# A nanobody against a CUB domain-containing protein

The target is a CUB domain-containing protein from Ovalentaria, possibly just one domain of it.

Target sequence: LWLSINCNVVLTEAQGDFTSPCYPQKYPNSHTCKWTMQAPTGFIIQLSFLDFELEEAQDCMYDRVVVNTGSTESKFCGLTARGLTLNSTRNVMEVSFISDFSIQKKGFTVSFQHDLKQAVGMLL

Starting nanobody: QVQLVESGGGLVQAGGSLRLSCAASGFTGRIDSDYWYRQAPGKEREWVAAIYVSNGYTRYADSVKGRFTISRDNAKNTVYLQMNSLKPEDTAVYYCNVLIEVEPLIWGHYWGQGTQVTVSA

Structure prediction before any mutation:
Amino acid sequence: LWLSINCNVVLTEAQGDFTSPCYPQKYPNSHTCKWTMQAPTGFIIQLSFLDFELEEAQDCMYDRVVVNTGSTESKFCGLTARGLTLNSTRNVMEVSFISDFSIQKKGFTVSFQHDLKQAVGMLL
Amino acid sequence: QVQLVESGGGLVQAGGSLRLSCAASGFTGRIDSDYWYRQAPGKEREWVAAIYVSNGYTRYADSVKGRFTISRDNAKNTVYLQMNSLKPEDTAVYYCNVLIEVEPLIWGHYWGQGTQVTVSA
């Protein structure tokens, strides 16, 4: 009997990178992983997809990456996140990767950094 | 913790039918999708069917299209595999796999222990 690998990683460094499993080789089937990027209070997280290729599907229902910025939750597959940059609204950003049973692709690589947020909301 | 209970396997003659069940419990989140896989002796695991909870969409491996039907009972968190017109090459251990959000924003694939299906000529 075999089991899926389900991973859950917390990243606290001021900048860094991570990849889908096995990148740049094809990612495994039936896999999940979550990266939680956590910054000090008063910072936000800027995240960039430096490379991205997942199985394309209607509504990304097969393989997908889900990014929670704190205010939005966005789902990506195919090539849609390649070159995209996202900012969190607060000091936490979460990225989840889910693969299903079939077509495997190269996956993705992410670069992230903490940015000191100097916003109008902080003056209140 | 997540528990998957499979049932419905057995011995059947070619041309016969069986219905497999897999009941999921032990979580407070939601199921995204359910899958059936099978593994014949000496072979790699292969995917058989999928159902996606949000829209009811189903997919099947070519080898079982038209003979197998995946379905689920949302109230019971139970997925089924109706297997008709069974062939000896369908002989395998059948496994359910369920993609579950076990805590907010934490998904996982969970596997049952398997149920044997044997189709005699």

Numbering runs sequentially along each chain, without an antibody scheme. All structures and binding changes here come from computation, not observation.

The binder's CDR3 lies across the target's strands, with L105 against target K34, N68 and E94, and W107 against target T32, S96 and I98. Binder Y35, Y37, W47, A50 and R59 surround target F101, while binder Y52 and Y57 meet target M61. Binder D32 forms a salt bridge with target R64.

Each design makes replacements in the incumbent, the best binder so far.

## 1. D32L + N55Q

Judged against the starting incumbent, D32L + N55Q lowers predicted binding. In CDR1, leucine cannot keep the salt bridge to target R64. In CDR2, the longer Q55 settles against target M61, which asparagine only grazes. The lost charge pair plausibly outweighs this gain, though neither replacement is tested alone.

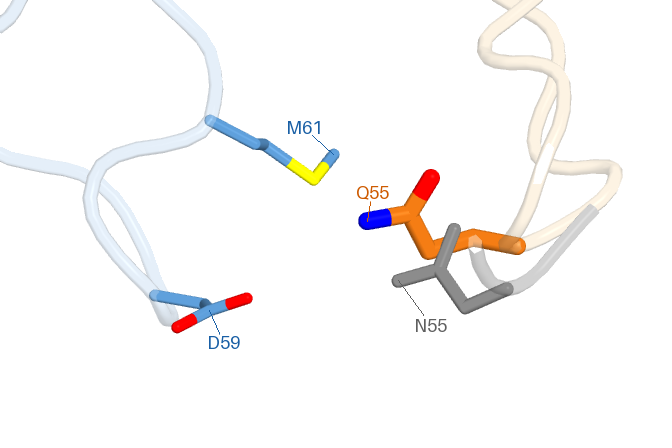
N55Q near target D59 and M61, with the old side chain gray, the new one orange and target residues blue. Dashes in these pictures mark polar contacts in a single prediction; a bond that most other predictions lack is treated as absent in the text.

## 2. P104R + W107F

The P104R + W107F variant is predicted to bind more tightly than the incumbent. In CDR3, proline hardly reaches target K34, whereas R104 makes a backbone hydrogen bond with it and a salt bridge with target E94. F107 preserves tryptophan's contacts with target T32, S96 and I98. The new contacts suggest arginine helps, but the gain belongs to the pair, which is carried forward.

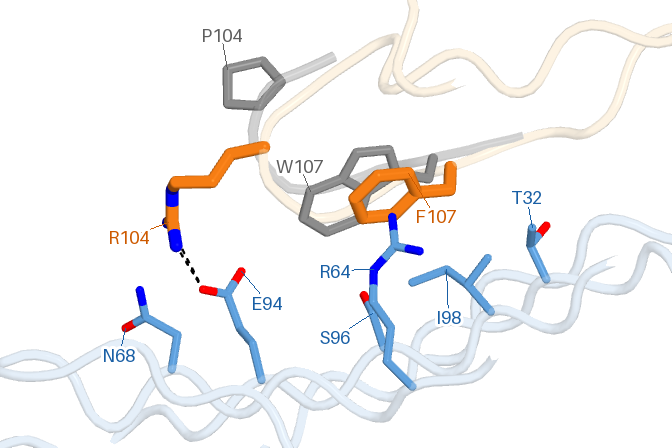
P104R and W107F with target T32, R64, N68, E94, S96 and I98.

## 3. Y35P + L105R

For Y35P + L105R, the computed change in binding is a large decrease. In CDR1, P35 still touches target F101 but loses D100. R105 gains a salt bridge to target E73, giving up leucine's packing on K34 and E94 and its backbone hydrogen bond to S96. Binder R104 also ends up near the like-charged target K34. Both repulsion and proline's backbone constraints may contribute.

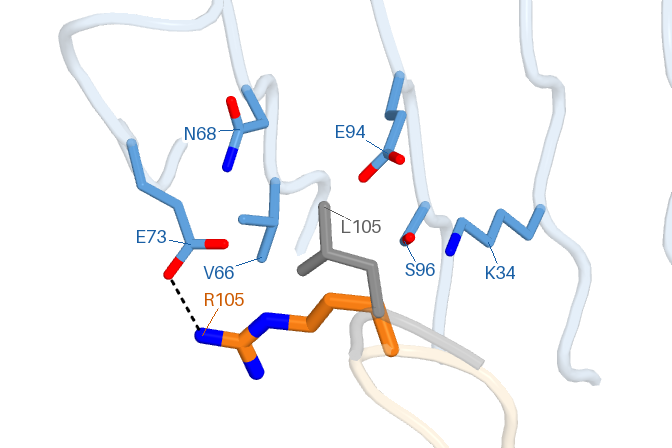
L105R among target K34, V66, N68, E73, E94 and S96.

## 4. D32N + L105T

Carrying D32N + L105T, the binder forms a much weaker modelled interaction than the incumbent. Asparagine resembles aspartate in shape but lacks the charge to pair with target R64. T105 hydrogen-bonds to target K34 but loses leucine's packing, and binder R104 loses its backbone bond to K34. Either replacement could be responsible.

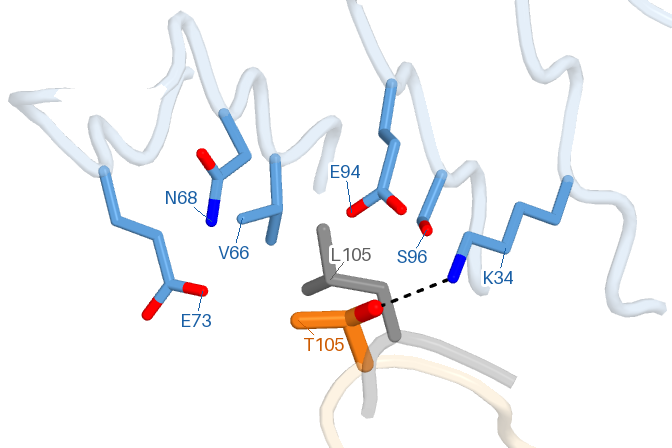
L105T with target K34, V66, N68, E73, E94 and S96.

## 5. G108T

Relative to the incumbent, G108T diminishes predicted binding. This CDR3 glycine only brushes target N6 and T32. Threonine rests against N6, but binder H109 loses its backbone hydrogen bond to that residue, and binder L105 loses contact with target E94. The added side chain seems to unsettle its neighbours.

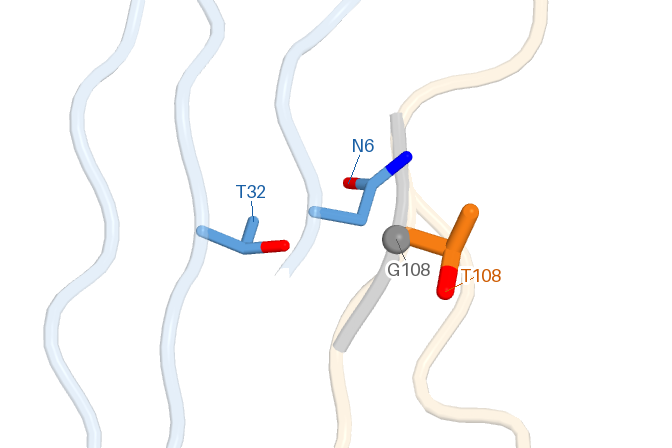
G108T beside target N6 and T32.

## 6. L99P + H109Q

The L99P + H109Q variant is expected to bind far less tightly than the incumbent. In the incumbent's CDR3, L99 covers target I98, while H109 lies against target S30 and H31 and hydrogen-bonds to S4, N6 and S99. The variant cannot be placed reliably, so its contacts are unknown. Proline may distort the base of the loop, but glutamine could also be costly.

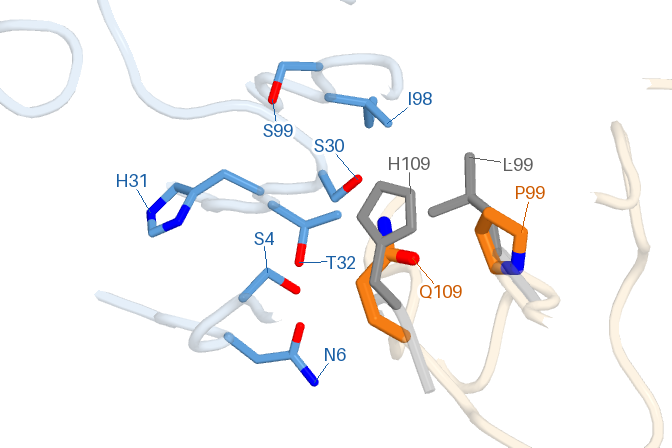
L99P and H109Q with target S4, N6, S30, H31, T32, I98 and S99.

## 7. Y52R + R104E

With Y52R + R104E, computed binding falls sharply. Binder Y52 ordinarily rests on target M61 and Y62 and hydrogen-bonds to D100, while binder R104 pairs with target E94. No trustworthy arrangement emerges for the variant. Chemically, one replacement removes an aromatic surface and the other could set two negative charges together.

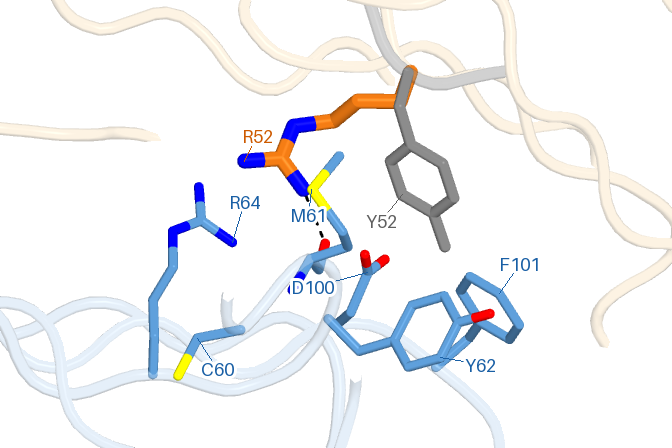
Y52R near target C60, M61, Y62, R64, D100 and F101.

## 8. L105I + F107S

Carrying L105I + F107S, the binder has a far weaker predicted interaction than the incumbent, and its placement is uncertain. Serine removes the ring covering target T32, S96 and I98. Isoleucine branches closer to the backbone than leucine and may fit differently against target K34, V66 and E94. The two effects cannot be separated.

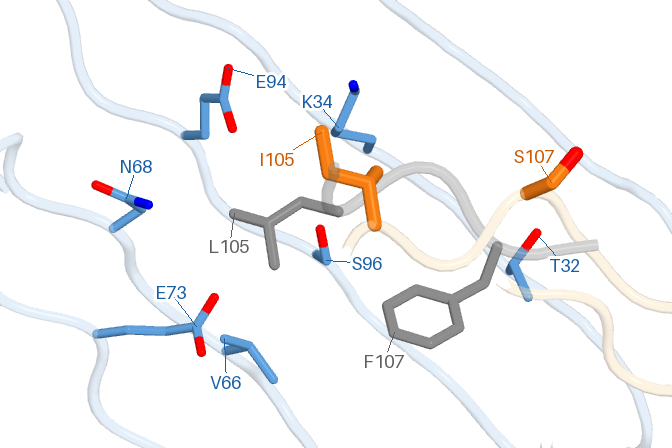
L105I and F107S with target T32, K34, V66, N68, E73, E94 and S96.

## 9. L105F

Compared with the incumbent, L105F reduces predicted binding. The ring keeps target V66, E94 and the backbone bond to S96, and reaches N68 and E73, but leaves K34. Binder R104 even gains a salt bridge to target E73. The contacts do not readily explain the decline; leucine's shape may simply fit better.

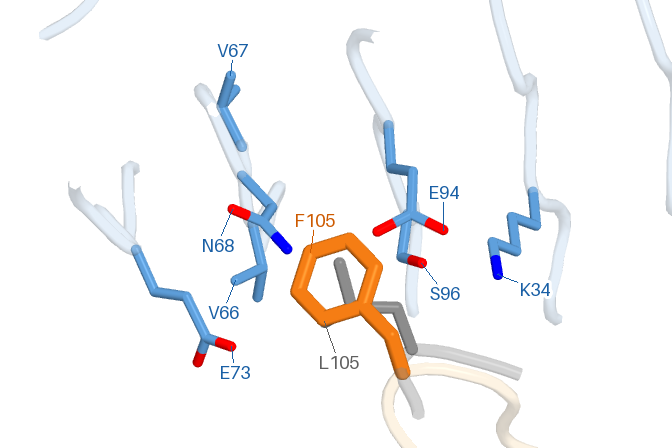
L105F among target K34, V66, V67, N68, E73, E94 and S96.

## 10. L105Y + I106Y

The L105Y + I106Y variant is predicted to bind about as tightly as the incumbent, which stays. Y105 loses packing on target K34 and E94 but reaches N68 and hydrogen-bonds to E73. Next along CDR3, Y106 retains isoleucine's contact with target K34 and adds N8. Gains and losses may cancel.

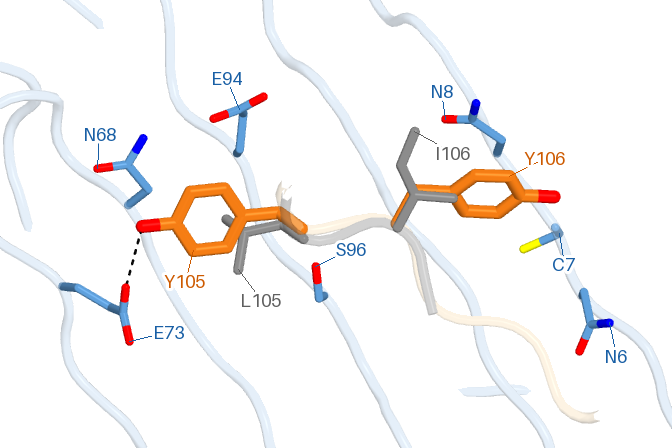
L105Y and I106Y with target N6, C7, N8, N68, E73, E94 and S96.

## 11. I106L

For I106L, the computed change in binding is an increase. Leucine keeps the contact with target K34 and extends to I5 and N8, while binder L105 gains packing on target E73 and S96. Moving the branch point outward apparently seats this stretch of CDR3 more snugly. This design becomes the incumbent.

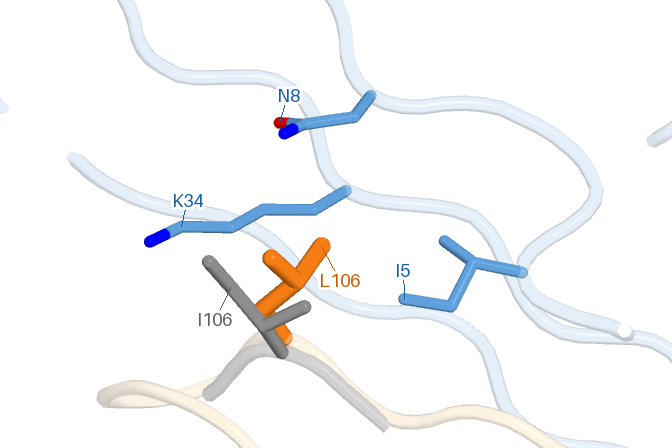
I106L against target I5, N8 and K34.

## 12. G108K

Carrying G108K, the binder forms a weaker modelled interaction than the incumbent. Glycine lightly touches target S4, I5 and T32; lysine merely skims T32 and finds no charged partner. It may sacrifice glycine's backbone freedom for nothing in return.

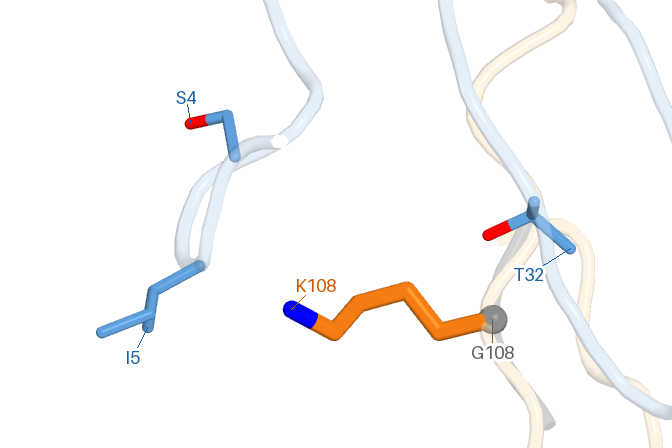
G108K near target S4, I5 and T32.

## 13. Y57F + L105A

Judged against the incumbent, Y57F + L105A weakens predicted binding. In CDR2, F57 lies on target M61 just as tyrosine does. A105 keeps the backbone bond to target S96 but loses all of leucine's packing, including on K34, V66 and E94. That loss is the likelier cause, though it is not isolated.

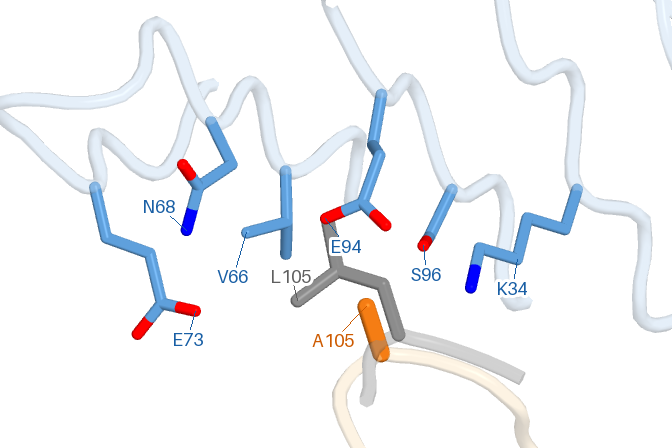
L105A with target K34, V66, N68, E73, E94 and S96.

## 14. G108A

The G108A variant is expected to bind less tightly than the incumbent, even though its methyl group gains contact with target I5. Small, branched and long side chains all fare worse here, suggesting that the loop relies on glycine's flexibility or compactness.

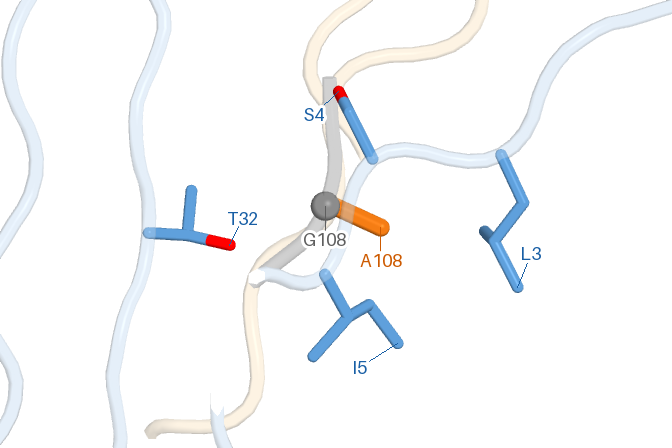
G108A beside target L3, S4, I5 and T32.

## 15. H109Y

With H109Y, computed binding rises. Tyrosine preserves histidine's hydrogen bonds to the backbones of target S4 and S99, adds a further bond with S4, and shifts its packing from target H31 to T32 while keeping S30. The larger ring may suit this surface better, even though framework Y37 of the binder loses target S30 and F101. The replacement is kept.

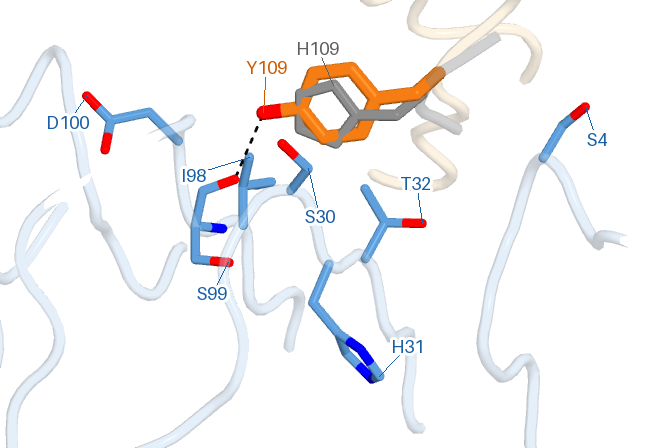
H109Y with target S4, S30, H31, T32, I98, S99 and D100.

## The resulting design and its lessons

The best design carries P104R + I106L + W107F + H109Y. It is predicted to bind far better than the start, with a confidently modelled interface.

Final sequence: QVQLVESGGGLVQAGGSLRLSCAASGFTGRIDSDYWYRQAPGKEREWVAAIYVSNGYTRYADSVKGRFTISRDNAKNTVYLQMNSLKPEDTAVYYCNVLIEVERLLFGYYWGQGTQVTVSA

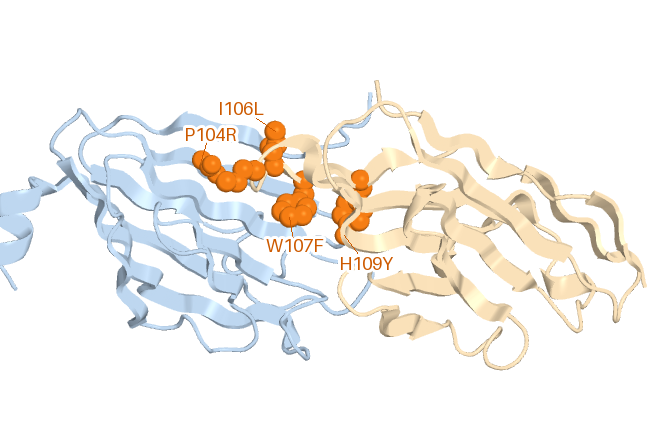
The whole final complex, with side chains that differ from the start shown as spheres.

The predictions favor a CDR3 fitted closely to the target's strands. That means arginine at binder 104 facing target E94, leucine at 105 over V66, and leucine at 106 against I5, N8 and K34. It continues with an aromatic ring at 107 over target T32 and I98, glycine at 108, and tyrosine at 109 between target S4 and S99. The evidence is most direct at 105, 106, 108 and 109, where single replacements are tested.

Elsewhere, the favored design keeps binder D32 paired with target R64, L99 on target I98, and aromatic residues at binder 35, 47, 52 and 57 around target F101 and M61.

The predictions argue against adding a side chain at 108 or placing phenylalanine at 105. Paired replacements also caution against neutralizing D32, reversing the charge at 104, shrinking 105 or 107, placing arginine at 52 or 105, and introducing proline at 35 or 99.